# Fitting a nanobody to archaeal ribonuclease Z

A protein surface that mixes oily and charged side chains poses a chemical problem: a binder has to shield the oily ones from water without stranding a charge or a hydrogen-bonding group. Our site on ribonuclease Z, an archaeal tRNA-processing enzyme, is such a surface, and our binder is a 125-residue nanobody.

Target sequence: MDSLIFLGTGGGRFVTPTQLRATGGIVYKTGNHQIHIDPGPGALLRCKECKINPFDTDIIIVTHTHIDHSNDLNIMVEAVTKSTMEKRGTLITVNSVLEEKVLSEYHRKLLGKIAILKPGETLELEGLTIEATKCKHSHEEVIGIKFKTKDYTIYLTGDTKNYPGFEKNFEGADLVIANAALPASRELPYHMSTKDLIETLKLVKDKPGKVVITHFGHEMINLGPEVEAERIEKETGVKIEAAKDGMVLTLQHK

Starting nanobody: EVQLVESGGGVVQPGGSLRLSCAASGFTISDYSMYWYRQAAGIERELIAYIGVFGNKNYVDSVKGRFTISRDNSENTMYLQMNSLRAEDTGLYYCARDNEPGIDRFPPSPGLDHWGQGTLVTVSS

Predicted complex (target, then binder):
């Protein structure tokens, strides 16, 4: 039985420093893997609060350099390496995380392995395939992630605007975690709104079994992400849930 | 001292096969991403295949389905199995090591420091 734990559901430049919603990313437990995706500010403390032992983490994924996705990377490396005592763990990320020294040189030397992925590239691990997907975001290197096990496919959009062909990433996914930062009334060039998500879902032929929206900006939080989730579901026929800080999703074996 | 020594080059007819070897010394081959490059006369070296620290493999389109990269960690040796060879595959074949251990990227960062001497492959009738 697999699970996803939402350590935080906020994102963007206003929510992050105010912590109106927690940041800290998502923990995915599958098989013998504990995977921490985008350990933003407070990730370590949120692990403690959600009763997740960070020493059990063997894979860290950082989708891009922005602080709400990366701030706690170095302290999470200290956890993965058993308080720096064991050369251990894998970081999956983009080149700029290394080149801009978001991962410090000290912590880089502690890790067992690092994989740099570009959109379309895959990494095969025990019982798990990890694919990097294209994002339309600022001028920085940014990826989304697909996880594939023998039982299901999980697509994490990452920070992205929709783009021609974006809907193809949704095809046949059992679960999509969508960074729907903005309400339908709000348009920005590098973040998906709920309007963009609706438009995308209407183009998908093999609809996902469920979509969970997260990474909420201030305006989305004020509007009510749950209200927006209900509206998206009514307009698309796809099961939609708004994530909450500390929420646990359990995935049943098919 | 880091050394890479290629072997297995030779003359072969179109449609034939060759297996190239890259024997590594001075480091553990499985700790690094490893690459095959080739260089035709008058042309810059081109990346053709890699095998990463996770065992993952990738190829450029011109060799996909015909070439297979592998390594034998007990022999500290990388291989390139080349099948269905064509005249345009003629060239000097180099193995190369990534500059940093434990990092998997394709293509590698520019400026790789560790190369073999090359082994010549000639495809002609």
């Amino acid at each position: 039985m697999d699970s996803l734990i939402f350590l935080g559901t906020g994102g963007g430049r206003f929510v992050t420093p105010t912590q109106l919603r927690a940041t800290g990313g998502i923990v995915y437990k599958t098989g013998n893997h504990q995977i921490h995706i985008d350990p933003g500010p407070g990730a370590l403390l949120r692990c403690k609060e959600c009763k997740i032992n960070p020493f059990d983490t063997d894979i860290i994924i950082v989708t891009h350099t922005h602080i709400d996705h990366s701030n706690d990377l170095n302290i999470m490396v200290e956890a993965v390496t058993k308080s720096t005592m064991e050369k251990r763990g894998t970081l999956i990320t983009v080149n700029s995380v290394l080149e801009e020294k978001v991962l410090s040189e000290y912590h880089r030397k502690l890790l067992g392995k690092i994989a740099i992925l570009k959109p379309g590239e895959t990494l095969e691990l025990e019982g798990l395939t990890i694919e990097a997907t294209k994002c339309k975001h600022s001028h920085e290197e940014v990826i989304g992630i697909k996880f594939k096990t023998k039982d299901y496919t999980i697509y994490l959009t990452g920070d992205t605007k929709n783009y021609p062909g974006f809907e193809k990433n949704f095809e046949g996914a059992d679960l999509v975690i969508a960074n729907a930062a903005l309400p339908a009334s709000r348009e920005l060039p590098y973040h998906m709104s709920t309007k963009d998500l609706i438009e995308t879902l209407k183009l998908v032929k093999d609809k996902p079994g469920k979509v969970v929206i997260t990474h909420f900006g201030h305006e989305m939080i004020n509007l009510g992400p749950e209200v927006e989730a209900e509206r998206i579901e009514k307009e698309t026929g796809v099961k939609i849930e708004a994530a909450k800080d500390g929420m646990v999703l359990t995935l049943q074996h098919k | 001292e880091v050394q890479l020594v290629e072997s297995g080059g030779g003359v072969v007819q179109p449609g034939g096969s060759l297996r190239l070897s890259c024997a590594a010394s001075g480091f553990t081959i499985s700790d690094y991403s490893m690459y095959w490059y080739r260089q035709a006369a008058g042309i810059e070296r081109e990346l053709i295949a890699y095998i990463g620290v996770f065992g993952n493999k990738n190829y450029v389109d011109s060799v996909k389905g015909r070439f297979t990269i592998s390594r034998d960690n007990s022999e500290n040796t990388m291989y390139l199995q080349m099948n269905s060879l064509r005249a345009e595959d003629t060239g000097l074949y180099y193995c190369a090591r990534d500059n940093e251990p434990g990092i998997d990227r394709f293509p590698p960062s520019p400026g790789l420091d560790h190369w073999g001497q090359g082994t010549l492959v000639t495809v002609s009738s």

All structures here, and all verdicts on whether binding rises, falls or holds, are computed rather than measured. Numbering runs sequentially along each chain and follows no antibody scheme. Every swap is in the nanobody, and each mutant is compared with its parent, the best design so far.

## The CDR2 and CDR3 loops

Q: Would F54Q/E100Y/G102I/D104Y tighten or loosen the grip on the target?

A: Loosen it, by prediction. The mutant trades a CDR2 ring for an amide, and two acids and a glycine in CDR3 for bulkier groups. Neither it nor the starting design can be placed reliably on the target, so contacts offer no explanation.

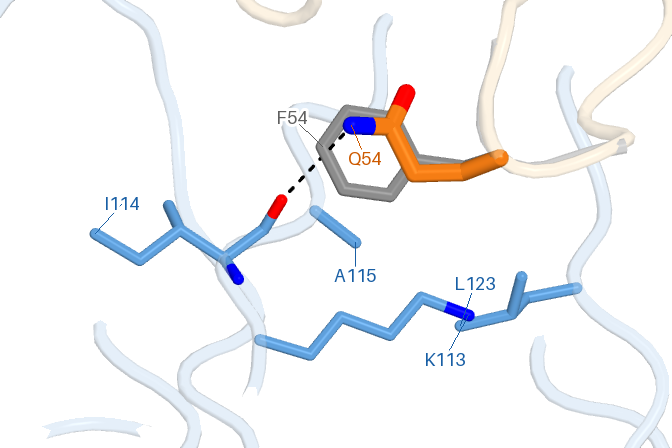
F54Q near target K113, I114, A115 and L123, with the old binder laid onto the new pose, the old side chain gray, the new one orange and the target's residues blue. The close-ups each come from a single predicted structure, whose polar contacts are dashed; the discussion ignores those that don't recur across predictions.

Q: What happens to binding if we go with D104E?

A: Predicted binding improves, and this mutant becomes the parent. A definite pose emerges, with the backbone of E104 in CDR3 hydrogen-bonded to the backbone of target strand residues I114 and I116. Aspartate has the same backbone and charge, so these bonds do not explain why an extra methylene helps.

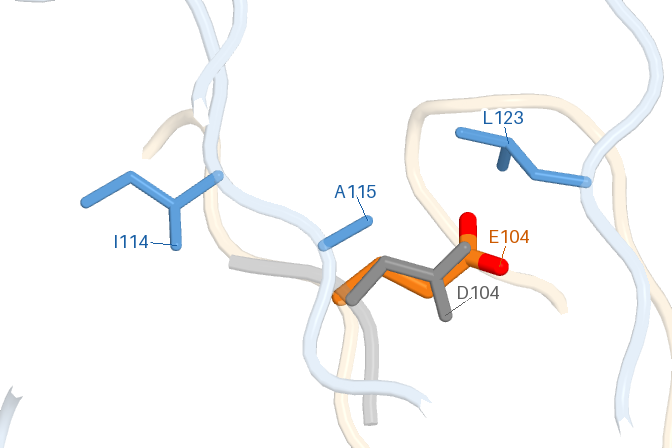
D104E beside target I114, A115 and L123.

Q: If we introduce F54Y, should we expect the binder to improve?

A: No, expect a steep decline. In the parent, F54 of CDR2 rests against target T90, K113, I114, A115, L123 and L125. With tyrosine the pose becomes uncertain, perhaps because this largely nonpolar patch cannot repay a hydroxyl for the water it loses.

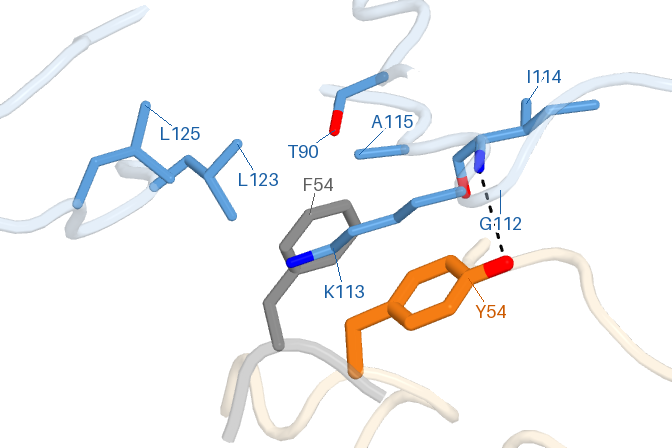
F54Y among target T90, K113, A115, L123 and L125.

Q: Does the P110K mutant gain or lose affinity for the target?

A: Neither; computed affinity is about the same. Neither proline nor lysine makes lasting contact from this CDR3 position, which probably explains the indifference. The swap is not kept.

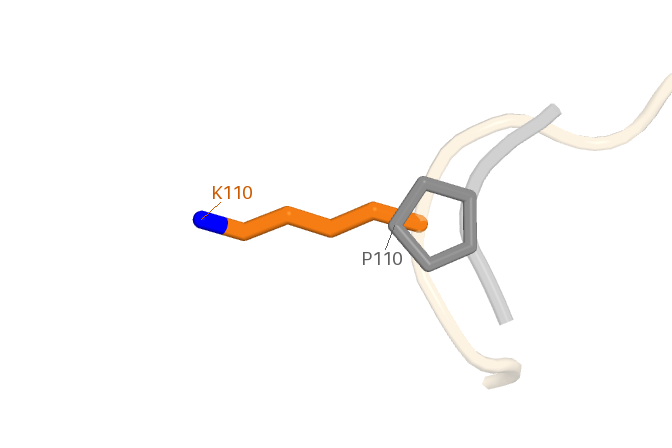
P110K, with no target residue near enough to draw.

Q: How does F54L/N56D/I103L/R105P change binding?

A: It badly erodes predicted binding. Besides the F54 contacts, the parent sets N56 against target L123 and I103 against I114. Its R105 lies on target I116, hydrogen-bonds to N95 and pairs with E99, although it also sits near the like charge of R108. The mutant has no dependable pose, and no single swap can be blamed.

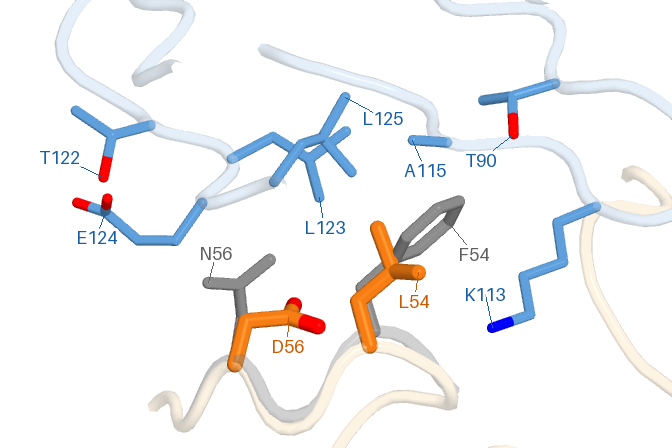
F54L and N56D near target K113, L123 and E124, with the mutant laid onto the earlier pose.

## The middle of CDR3

Q: Should F106I be avoided?

A: No, it boosts predicted binding greatly and joins D104E in the parent. F106 offers only a backbone hydrogen bond to target K118. I106 pairs backbone to backbone with I116 and K118 while nestling against L117, E121 and L123.

Elsewhere, the binder's P107 settles onto target K118 and E121, and its V53 gains a backbone hydrogen bond to K113. The smaller, branched side chain plausibly fits where a ring cannot, letting the loop lie along the strand.

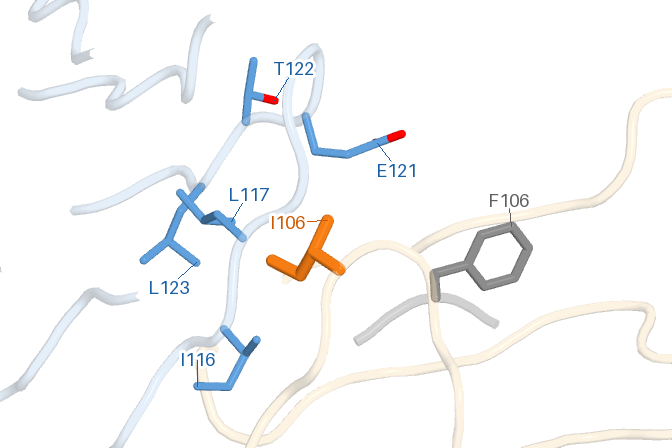
F106I by target I116, L117, E121 and L123, with the old binder laid onto the new pose.

Q: Would K57T/I106F/P107R/P108R strengthen or weaken the hold on the target?

A: Weaken it sharply, the prediction says. Restoring F106 loses that residue's backbone pairing and leaves only its contact with target L117, while R107 gives up the proline's packing. Position 57 stays out of steady contact.

R108 does gain a salt bridge to target E121 and a hydrogen bond to the I116 backbone, but it presses against positive K118. The new polar contacts apparently fail to cover the losses.

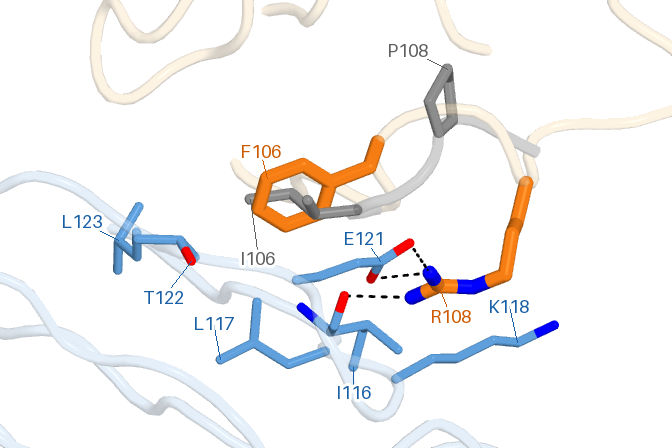
I106F and P108R beside target I116, L117, K118 and E121.

Q: What does P107Q alone do to binding?

A: Modelled binding gets weaker. Glutamine only grazes target K118 and E121, where proline sits snugly. The neighbouring I106 also loses its backbone bonds and its contact with target L117, suggesting that the rigid proline holds this stretch in shape.

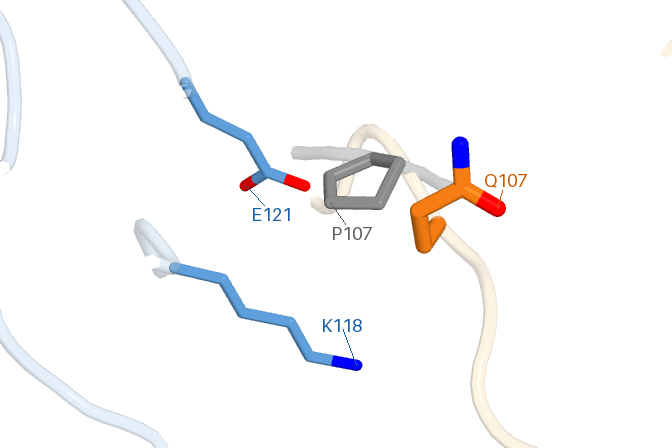
P107Q next to target K118 and E121.

Q: Should we expect a better binder from E104Y?

A: No, expect a large decline. The parent's E104 pairs with the backbone of target I114 and I116, whereas the mutant finds no reliable pose. Added bulk or lost charge could be responsible, but backbone contacts cannot tell us which.

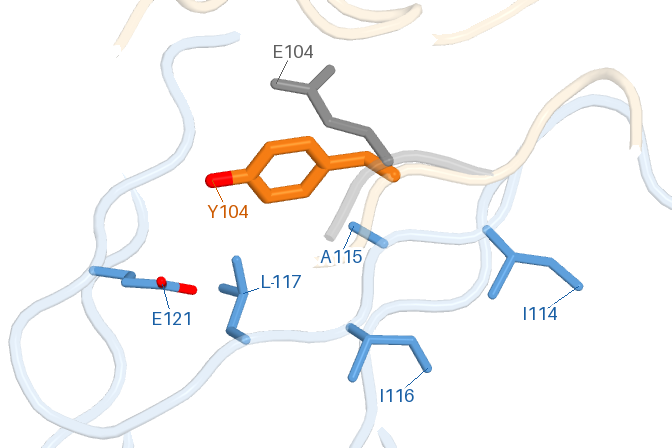
E104Y near target I114, A115 and I116.

Q: Is affinity gained or lost with I106P?

A: Much of the predicted affinity is lost. Proline lies against target I116, K118 and E121, but isoleucine's backbone bonds vanish. The binder's P107 also loses its packing, and R105 its bond to target N95. Proline has no backbone NH to donate, which probably breaks the strand pairing.

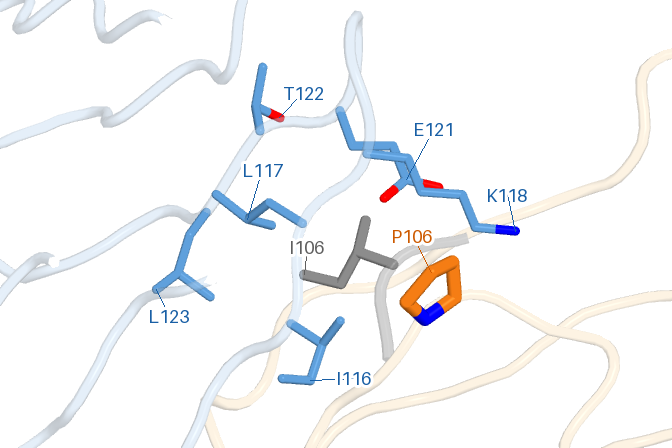
I106P beside target I116, K118 and E121.

## The flanks of CDR3

Q: How does E100V affect binding?

A: It erodes computed binding severely. E100 forms a salt bridge with R108 on a target helix, while valine makes no lasting contact. Since this swap comes alone, the charge pair looks like an important anchor.

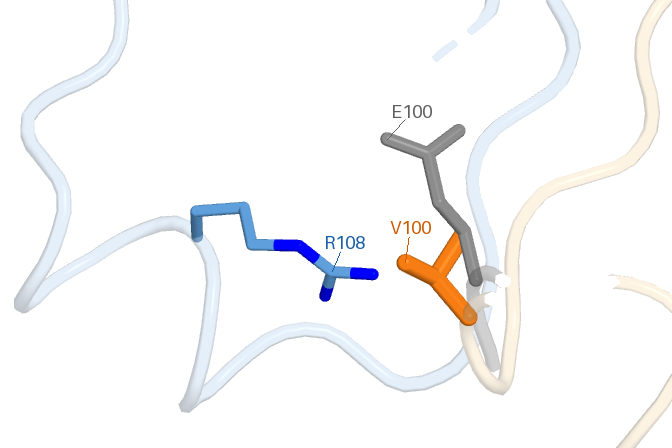
E100V with target R108.

Q: Should we steer clear of V53I/G102N/R105Y/P110K?

A: No, predicted binding rises, and all four swaps enter the parent. I53 keeps the backbone bond to target K113 and now leans on that residue too. N102 retains glycine's backbone pairing with target I114.

Y105 stays on target I116 but gives up arginine's bond to N95, K110 just brushes target E99, and the unchanged I103 gains contact with I116. Fuller packing may explain the gain, though no one swap can claim it.

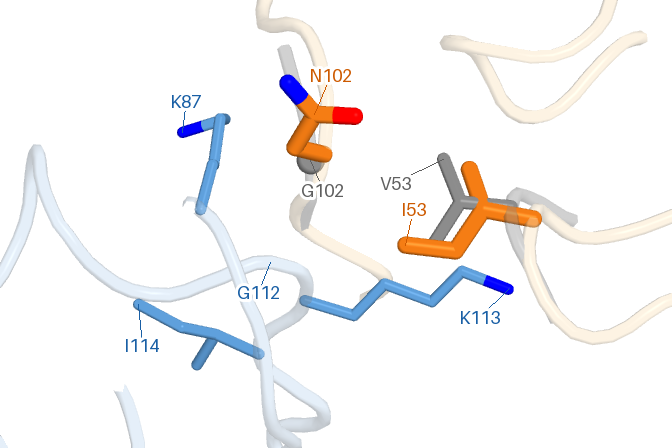
G102N and V53I near target K87, G112, K113 and I114.

## CDR2 and the strand-pairing segment

Q: Would F54L/N56S/I106R/K110D make the grip tighter or looser?

A: Far looser, as modelled, and the pose becomes uncertain. In this parent, F54 and I106 cover largely nonpolar surface, N56 hydrogen-bonds to the backbone of target E124, and K110 hardly participates. Shrinking F54 and putting a charge at 106 are both plausible causes, but they are not separated here.

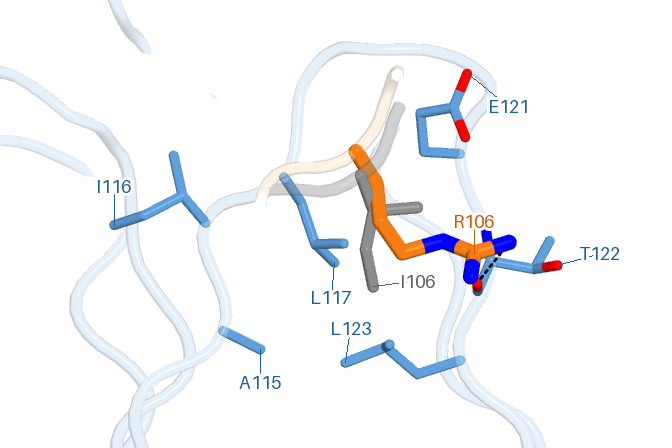
I106R among target I116, L117, E121 and L123.

Q: What happens if we try I106P in the current parent?

A: Predicted binding again gets much weaker. Proline touches target I116, K118 and E121 without isoleucine's backbone bonds. The binder's P107 loses its packing, and N56 its bond to target E124. The same result in two parents strengthens the inference that backbone pairing matters here.

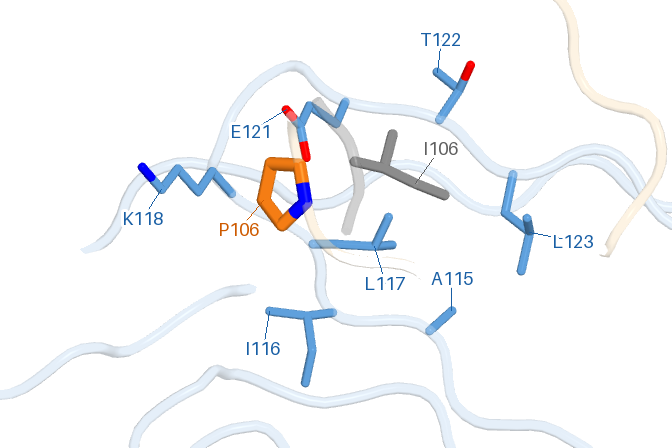
I106P near target I116, L117, K118 and E121.

Q: If we introduce E104T, is improvement likely?

A: No, expect a decline. Threonine keeps the backbone bonds to target I114 and I116, and the changes appear in CDR2. There I53 and N56 lose their hydrogen bonds to target K113 and E124, and N56 rests on L123 instead. The contacts do not reveal how the effect travels between loops.

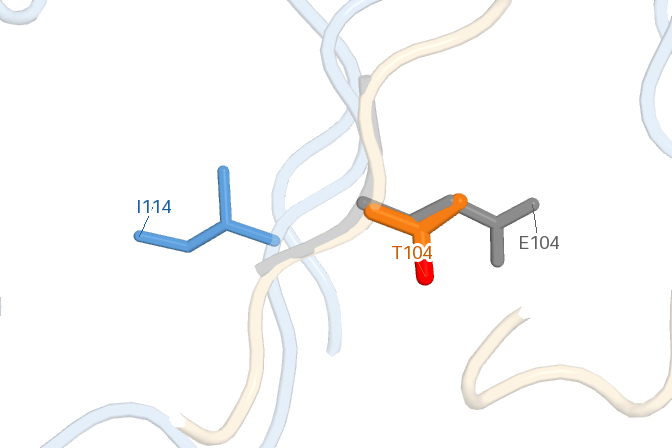
E104T beside target I114.

Q: Does the I53L/F54W/I103L/Y105M mutant gain or lose affinity?

A: It loses a great deal of predicted affinity. L53 and M105 keep their predecessors' contacts, but W54 trades target I114 for L125, and L103 trades I116 for L98. The binder's N56 loses its bond to target E124, and E100 its salt bridge to R108. Altered side-chain shapes may shift the whole fit, though the swaps cannot be judged individually.

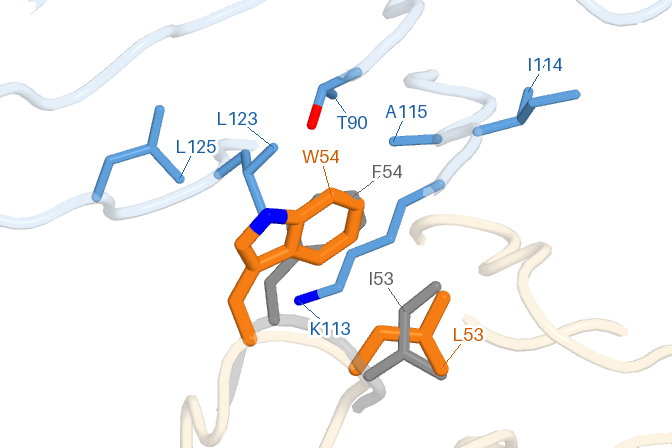
F54W and I53L by target T90, K113, A115, L123 and L125.

Q: Is F54Y a swap to avoid in this parent?

A: Yes, computed binding drops sharply. This time a pose survives: Y54 reaches target L125 but leaves I114, and the binder's I53 loses its backbone bond to K113. As before, the patch seems to accommodate the added hydroxyl poorly.

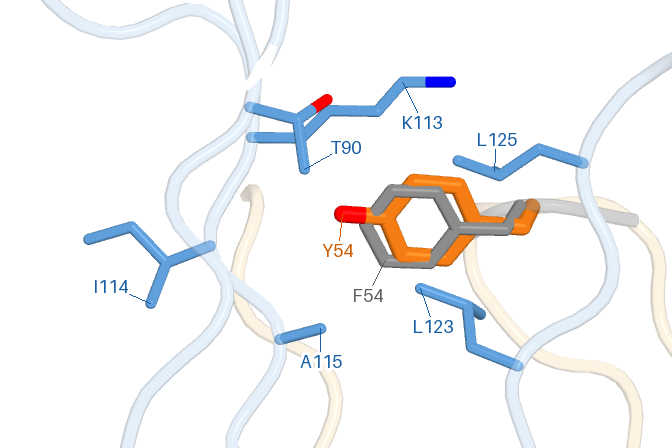
F54Y amid target T90, K113, I114, A115, L123 and L125.

## The whole interface

The best design carries V53I/G102N/D104E/R105Y/F106I/P110K. Its interface is modelled with confidence, and it is predicted to bind far better than the start.

Final sequence: EVQLVESGGGVVQPGGSLRLSCAASGFTISDYSMYWYRQAAGIERELIAYIGIFGNKNYVDSVKGRFTISRDNSENTMYLQMNSLRAEDTGLYYCARDNEPNIEYIPPSKGLDHWGQGTLVTVSS

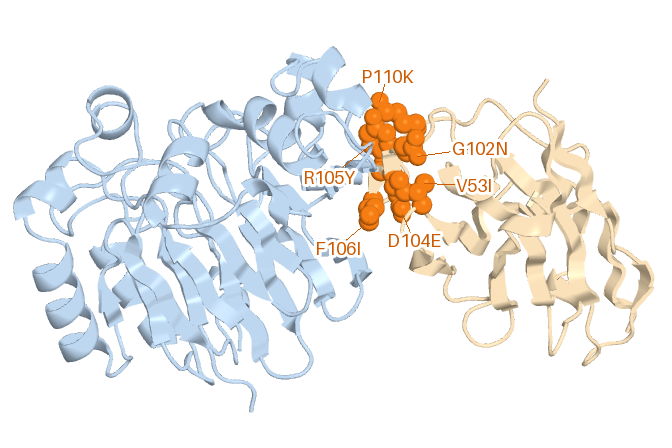
The final complex, with the target pale blue, the binder pale orange and the side chains that differ from the start as orange spheres.

The predictions favor a CDR3 that lies along the target like an extra strand, with binder positions 102, 104 and 106 pairing with the backbone of I114, I116 and K118. Side chains still matter along this stretch. Glutamate at 104 outperforms aspartate, threonine and tyrosine, while 106 does best with compact, nonpolar isoleucine followed by proline at 107. The binder's I103 covers target I114 and I116, and Y105 also rests on I116.

Around this pairing, the predictions favor an acid at 100 to meet target R108 and a plain phenyl ring at 54 on the patch around target A115 and L123. I53 and N56 support that ring with hydrogen bonds to target K113 and E124.

They argue against tyrosine at 54, valine at 100, proline or phenylalanine at 106, and glutamine at 107. Leucine or tryptophan at 54 and arginine at 106 also deserve caution, although they appear only alongside other swaps.